# Mutating a minibinder against the RimP C-terminal domain

The binder covers a largely nonpolar patch of β-strands on a bacterial ribosome maturation factor RimP C-terminal domain-containing protein, along with neighbouring loops and a short helix.

Target sequence: MAAIGTGRGPAPQEIKSFVGRKVRLELSPGSPLGDSLVGTLVGTIDAADGLVAVLEPEGRPGARVSCHYHYIRAIRPL

Starting binder: QPPSYLGLEVDLDDPDLAEEQVNKMFDRVERAVRERGSKRAQKRLLKFAKSDFEKIIDFMFKDHPEKKKLKKKLFKIMKKNVKKIEKVINQ

The two are predicted to dock like this:
């Protein structure tokens, strides 16, 4: 169950549990990717400052989007 | 502060659009570098940004049939940006 909360988002392990699934991400202000993102979570990367989620955006199979987990306020399966 | 520089959108089949997005990412890196209070912190941030960028691109292109060619182009753009930011640090 995804949580929507001010200033706190899902733990890295929760995000990893969605690998392979279509999800909706709610993103924090200041995100270079806007307020939300829908796509398939294709994997995660261990970056120096934490987890980076990599998605295939809905409707754009030729695209990939990376998003640091600190910008993810909520993750929901679709 | 979360590392805002790591958000990157790449069209794996449009290298010119990907170049634009990489340049925008490294503009964010430069801004973050300028806000650090010491050269040591600036250099460490740049080192991590470079390493993280390489991991992200390797992952994004892992199954792409032209991955060698496309990654080479993007890593060249990264190197140009890294050199630019190194000059900012060393002013």
């Amino acid at each position: 169950m995804a949580a929507i909360g001010t200033g706190r988002g899902p733990a890295p392990q929760e995000i990893k549990s969605f690998v392979g699934r279509k999800v909706r991400l709610e993103l924090s202000p200041g995100s270079p990717l806007g307020d939300s993102l829908v796509g398939t979570l294709v994997g995660t990367i261990d970056a120096a400052d934490g987890l980076v989620a990599v998605l295939e955006p809905e409707g754009r199979p030729g695209a990939r989007v990376s998003c640091h987990y600190h910008y993810i306020r909520a993750i929901r399966p679709l | 502060q979360p590392p805002s520089y790591l958000g990157l959108e790449v069209d794996l089949d449009d290298p010119d659009l990907a170049e634009e997005q990489v340049n925008k990412m490294f503009d964010r890196v430069e801004r973050a570098v300028r806000e650090r209070g010491s050269k040591r912190a600036q250099k460490r941030l740049l080192k991590f940004a470079k390493s993280d960028f390489e991991k992200i691109i390797d992952f994004m292109f892992k199954d792409h049939p032209e991955k060698k060619k496309l990654k080479k182009k993007l890593f060249k753009i990264m190197k140009k940006n890294v050199k630019k930011i190194e000059k900012v640090i060393n002013q």

The binder's first strand pairs with the target's strand around Arg64 and Ser66. Its second helix lies across target Val42, Ile45, Val52 and Val54, and its N-terminal loop reaches target His68, His70 and Tyr71. All structures and binding effects here are computed, not measured. Each trial mutates the baseline, the best binder so far.

## Trial 1: E9R

As a variant of the baseline, E9R is predicted to be a weaker binder. Glu9, on the binder's strand, forms a salt bridge with target Arg60. Arginine keeps the contact with target Val65 and adds Leu33, but loses the bridge, which probably matters more.

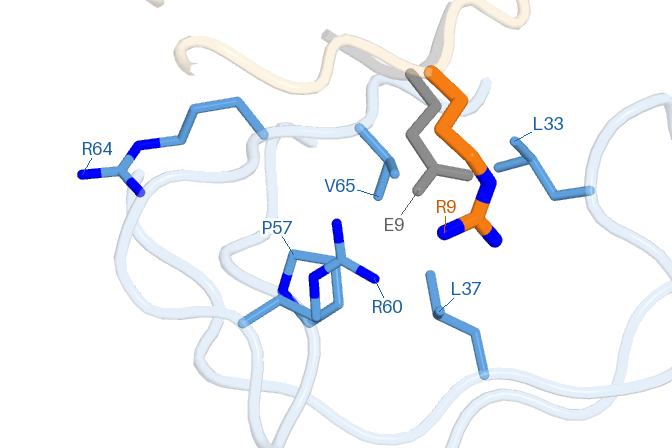
E9R near target Leu33, Arg60 and Val65, with the old side chain gray, the new one orange and target residues blue. Here and below, any dashes link polar atoms that lie close in one sampled model; some don't hold up in repeat predictions, and the text doesn't count them.

## Trial 2: M60L

Under M60L, the modelled interface becomes much weaker. Met60, in the binder's second helix, rests against target Val54, Arg64, Val65 and Ser66, whereas leucine reaches only Arg64. The site appears to suit a long, flexible chain better than a shorter, branched one.

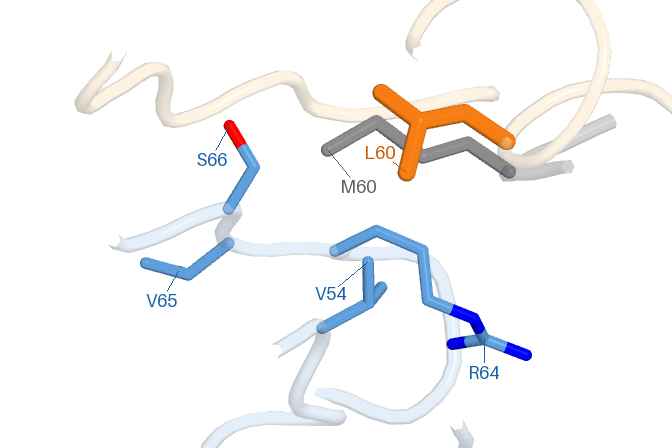
M60L with target Val54, Arg64, Val65 and Ser66.

## Trial 3: D52F

D52F, compared with the baseline, is predicted to reduce affinity sharply. Binder Asp52, also in the second helix, touches target Ala47 and hydrogen-bonds to the backbone of Ala48. Phenylalanine cannot make that bond, a likely cause, and meets target Val52 instead. Binder Arg28 also leaves target Pro32.

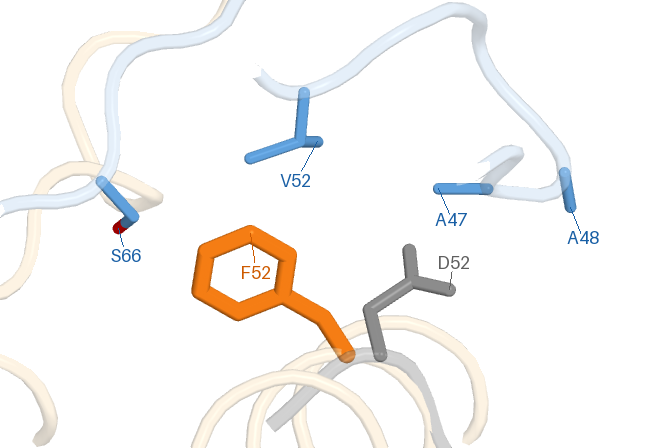
D52F with target Ala47, Ala48 and Val52.

## Trial 4: L8S/D52W

The computed verdict on L8S/D52W is strongly detrimental. Binder Leu8 normally pairs its backbone with target Ser66, but this variant cannot be placed reliably, so its contacts are unknown. Replacing binder Asp52 with another aromatic residue is suspect, though L8S may contribute.

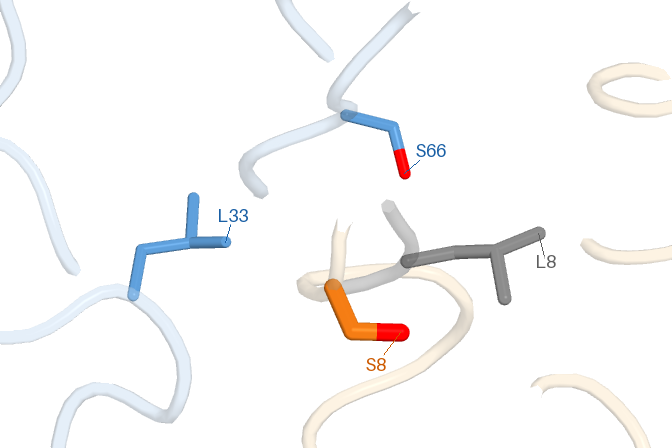
L8S with target Leu33 and Ser66.

## Trial 5: G7N/D11L

G7N/D11L is expected to bind more strongly than the baseline. In the binder's loop, Gly7 only grazes the target, while asparagine contacts target Pro32, Leu33 and Tyr71 and hydrogen-bonds to the His68 backbone. On the binder's strand, Leu11 settles against target Ala63, which aspartate hardly reaches. Binder Leu6 also gains target Val52. The two mutations cannot be credited separately, and both enter the baseline.

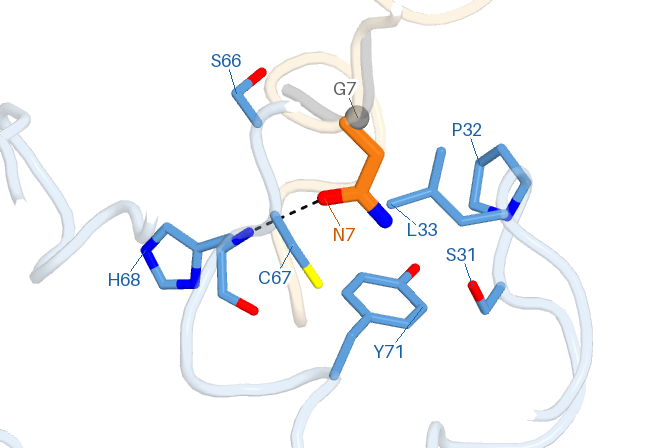
G7N among target Pro32, Leu33, His68 and Tyr71.

## Trial 6: L6V/N7F/F59Y

With L6V/N7F/F59Y, the predicted interface weakens greatly. Binder Val6 loses target Val52. Binder Phe7 adds target Cys67 but gives up the hydrogen bond to His68, and binder Ser4 leaves target Tyr71. Binder Tyr59 keeps phenylalanine's contacts and bonds to the target Val42 backbone. The gains apparently fail to offset the losses, but no single mutation can be blamed.

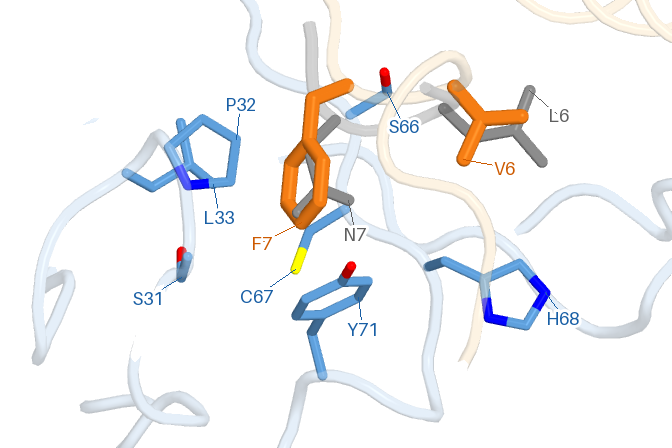
N7F and L6V near target Pro32, Leu33, His68 and Tyr71.

## Trial 7: D13V/F48Y/F59L

D13V/F48Y/F59L is predicted to lower affinity substantially. Binder Val13 gains a backbone bond with target Arg64, binder Tyr48 still meets target Ala48, and binder Leu59 exchanges target Val42 for Thr44. The whole binder shifts, and its N-terminal loop loses contacts with target Tyr71 and Val52. That displacement may explain more than any local change.

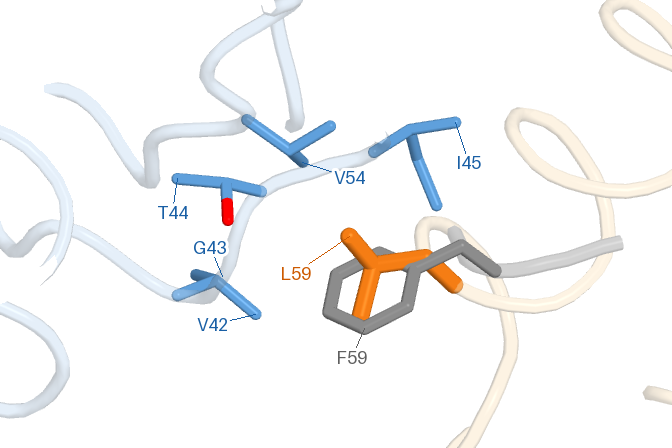
F59L over target Val42, Thr44, Ile45 and Val54.

## Trial 8: F48A/I56S

The model judges F48A/I56S highly unfavorable and finds no dependable binding arrangement. In the baseline, binder Phe48 covers target Ala48, and binder Ile56 sits on target Ile45 and Val52. Shrinking both plausibly strips too much nonpolar surface from the second helix.

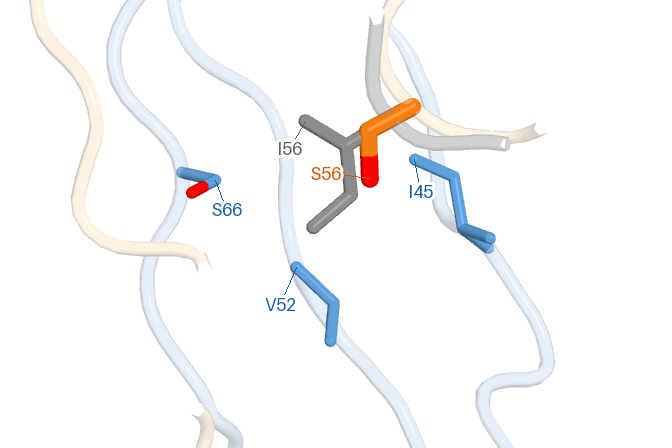
I56S with target Ile45, Val52 and Ser66.

## Trial 9: K55F

K55F is predicted to be a far weaker binder than the baseline. Binder Lys55 lies against target Ile45, and the variant's position on the target is uncertain. A rigid ring may fit poorly where a flexible chain with a polar tip sits, but there are no new contacts to confirm this.

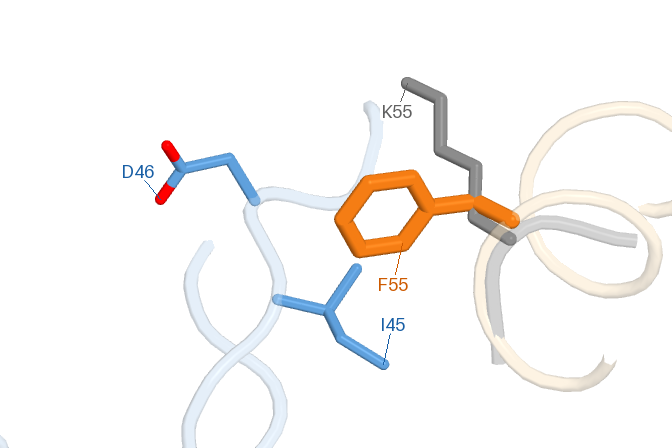
K55F laid onto the baseline pose, beside target Ile45 and Asp46.

## Trial 10: S4L/E9D

Under S4L/E9D, the computed interface becomes much weaker. Binder Asp9 retains the salt bridge to target Arg60. In the loop, binder Leu4 gives up serine's contacts with target Pro32 and Tyr71 and only brushes Asp49. Binder Pro2 loses target His70 and Tyr71, and binder Leu6 loses target Val52, which points toward a disturbed loop.

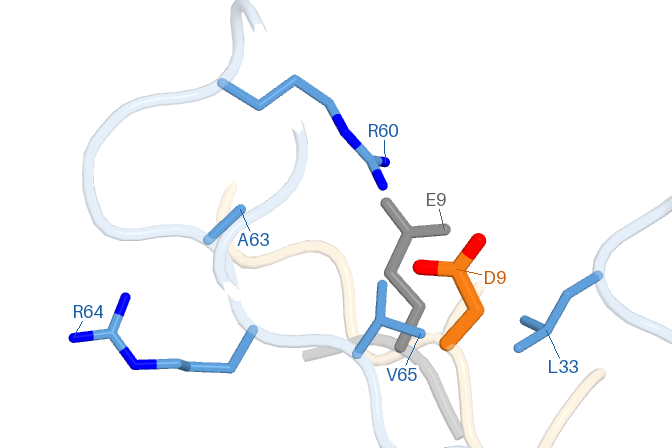
E9D near target Arg60 and Val65.

## Trial 11: L8V/F59N/M60R

L8V/F59N/M60R is expected to cut affinity severely, and no trustworthy complex emerges. Besides altering the strand residue paired with target Ser66, it puts polar groups in place of binder Phe59 and Met60, which both cover target Val54. Burying such groups on a nonpolar patch is probably costly.

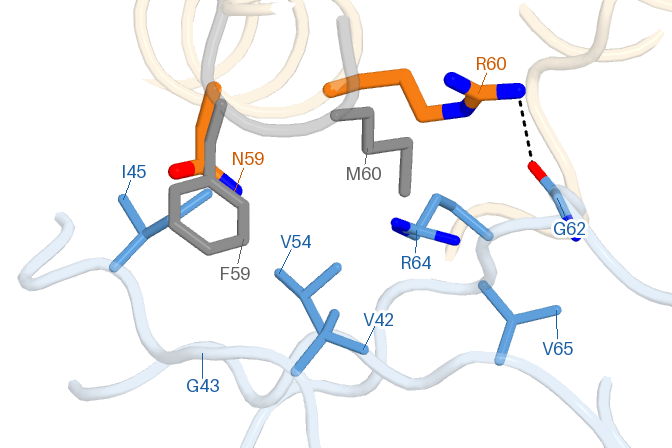
M60R and F59N near target Val42, Ile45, Val54 and Arg64.

## Trial 12: L6E

The computed effect of L6E is strongly detrimental. Binder Glu6 keeps the backbone bond to target Ser66 but loses leucine's contacts with Val52 and His68. Its charge sits near target Asp49, as does that of binder Asp52, so repulsion likely adds to the lost packing. Binder Ser4 and Leu12 also lose contacts.

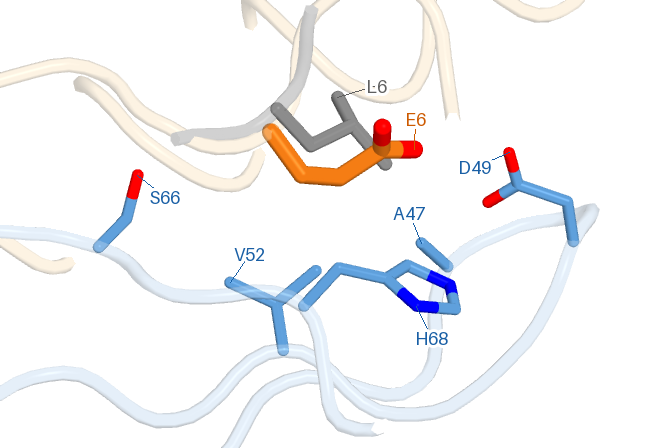
L6E near target Asp49, Val52 and His68.

## Trial 13: L6F/V10I/L12V

L6F/V10I/L12V is predicted to bind more weakly than the baseline. All three positions keep their backbone bonds, but binder Phe6 loses target Val52 and His68, and binder Val12 loses target Arg64. Binder Pro2 gains a bond to target Tyr71, while binder Asp52 nears target Asp49. Intact strand pairing seems insufficient when side chains fit less well.

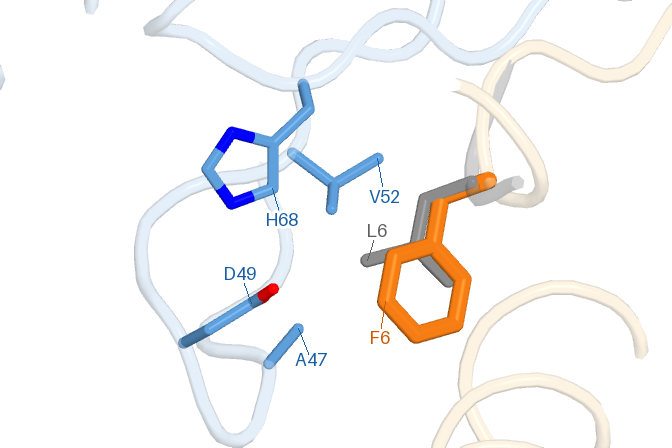
L6F near target Asp49, Val52 and His68.

## Trial 14: N7H/L8K

With N7H/L8K, the modelled interface is far weaker, and the binder's placement is unreliable. The mutations replace binder Asn7, which bonds to target His68, and put a charge on the strand residue paired with target Ser66. Either could be responsible.

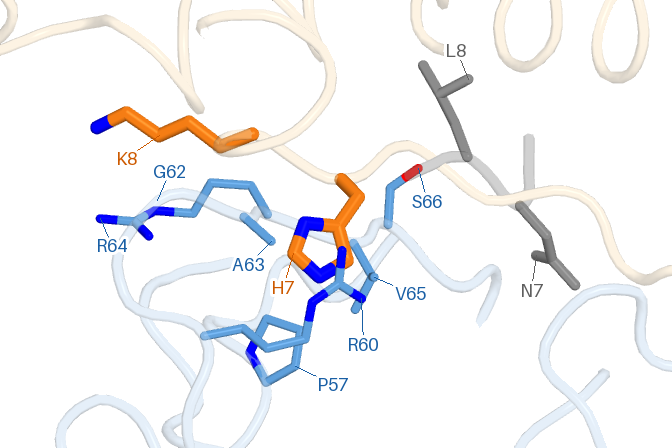
N7H and L8K laid onto the baseline pose, with target Arg60, Arg64, Val65 and Ser66.

## Trial 15: E9D

E9D is predicted to leave affinity about the same, and the baseline keeps glutamate. Binder Asp9 preserves both the bridge to target Arg60 and the contact with Val65, although binder Leu12 loses its packing against target Gly62. Charge seems to matter more than length here, making S4L the likelier cause of the loss in trial 10.

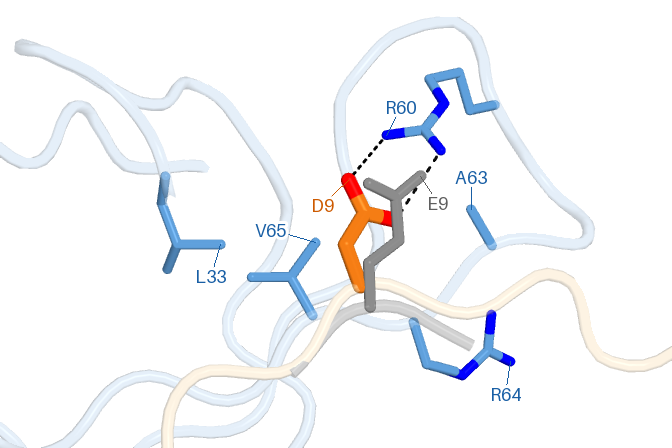
E9D with target Leu33, Arg60 and Val65.

## Trial 16: S4Y

The computed verdict on S4Y is beneficial, and it joins the baseline. Binder Ser4 touches target Pro32 and Tyr71, whereas tyrosine lies against Asp49, and binder Leu6 loses target His68. The contacts do not clearly explain the gain. Tyrosine's broad ring may reach a surface that the leucine of trial 10 only skims.

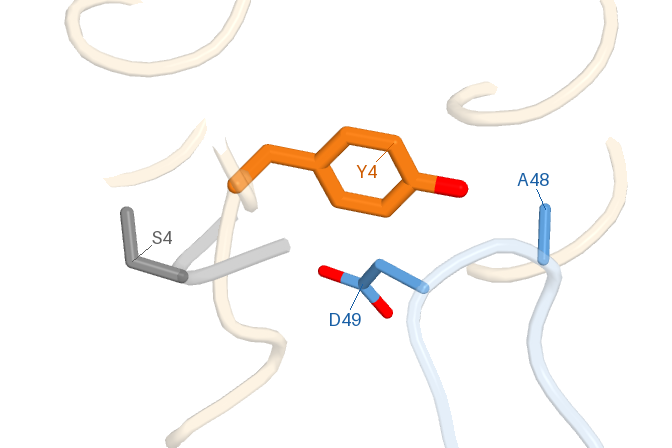
S4Y near target Ala48 and Asp49, with the old binder laid onto the new pose.

## Trial 17: L8F/L11D/S51K

L8F/L11D/S51K is predicted to be a stronger binder than the baseline. Binder Phe8 keeps the backbone pairing with target Ser66 and now packs against it too, while binder Pro2 gains a backbone hydrogen bond to target Tyr71. Binder position 11 returns to aspartate, largely leaving target Ala63, and position 51 has no consistent contact before or after. Phe8 is a plausible but unisolated source of the gain, and Leu11 seems dispensable. All three mutations are carried forward.

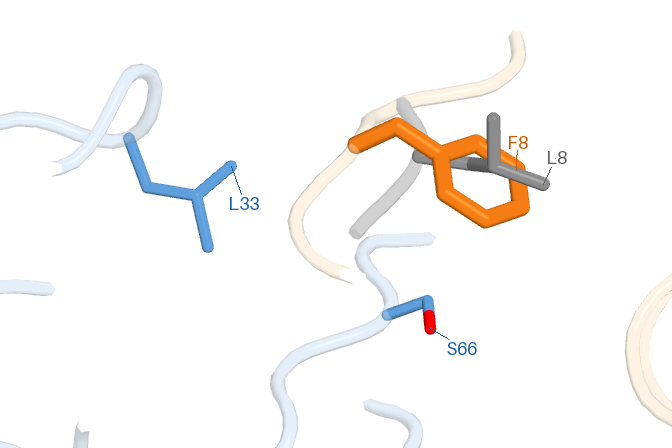
L8F beside target Leu33 and Ser66.

## Trial 18: F8E/D13Q/K55Q

Under F8E/D13Q/K55Q, the predicted interface weakens markedly. Binder Glu8 loses the pairing with target Ser66 and touches Pro32 instead. Binder Gln55 loses lysine's packing on target Ile45 and its bond to the Asp46 backbone, while binder position 13 stays peripheral. Binder Pro2 also leaves target His70 and Tyr71, so strand, helix and loop all loosen together.

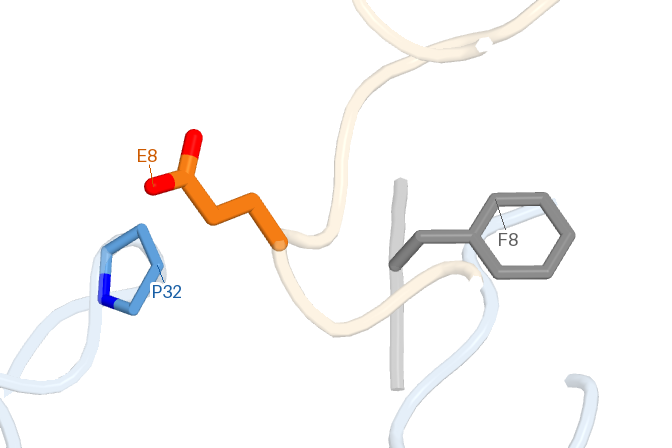
F8E near target Pro32, with the old binder laid onto the new pose.

## Trial 19: P2Q/I56Q

P2Q/I56Q, compared with the baseline, is predicted to reduce affinity greatly. Binder Gln2 keeps none of proline's contacts with target His70 and Tyr71. Binder Gln56 retains target Ile45 and bonds to Ser66 but loses Val52, and binder Phe8 stops packing on target Ser66. The new hydrogen bond apparently cannot repay the lost contacts.

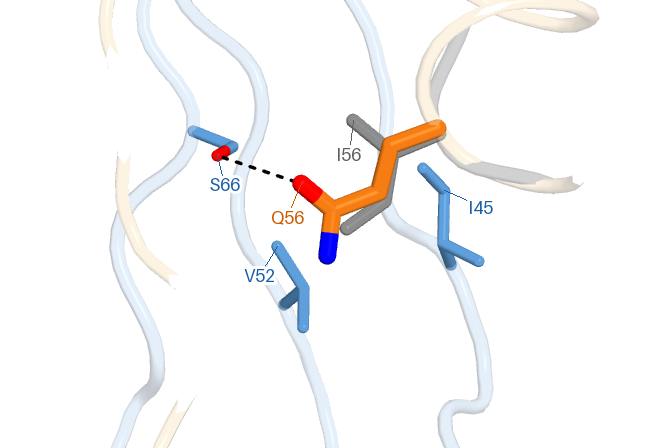
I56Q with target Ile45, Val52 and Ser66.

## The resulting design and what the target wants

The best design comes from trial 17 and differs from the start by S4Y/G7N/L8F/S51K. It is predicted to bind far better than the start, with a confidently modelled interface.

Final binder: QPPYYLNFEVDLDDPDLAEEQVNKMFDRVERAVRERGSKRAQKRLLKFAKKDFEKIIDFMFKDHPEKKKLKKKLFKIMKKNVKKIEKVINQ

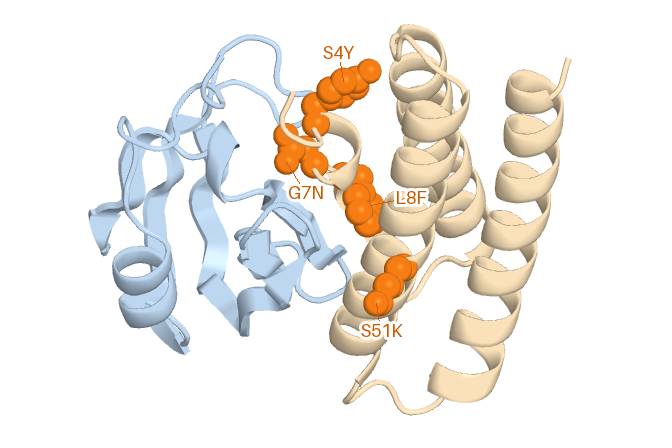
The final complex, with the target pale blue, the binder pale orange and side chains that differ from the start as orange spheres.

The predictions favor a binder strand whose positions 8, 10 and 12 pair with the backbone of target Ser66, Arg64 and Gly62. The best design has phenylalanine at binder position 8, and either acid suits position 9, opposite target Arg60.

In the binder's loop, they favor Pro2 against target His70 and Tyr71, Asn7 bonding to the target His68 backbone, leucine at position 6 and tyrosine at position 4. That tyrosine meets target Tyr71 in the final model rather than Asp49, so its exact role is uncertain.

On the second helix, they favor nonpolar Phe48, Ile56, Phe59 and Met60 over the target surface formed by Ala48, Ile45, Val52, Val42 and Val54. Binder Asp52 and Lys55 border this patch and bond to the target backbone at Ala48 and Asp46. Single mutations support the binder's choices at 4, 6, 9, 52, 55 and 60, while the rest depend on combined mutations and modelled contacts.

The predictions argue against a positive charge facing target Arg60, an added acid near target Asp49, aromatic rings at binder positions 52 and 55, and shorter or polar replacements in the helix's nonpolar face.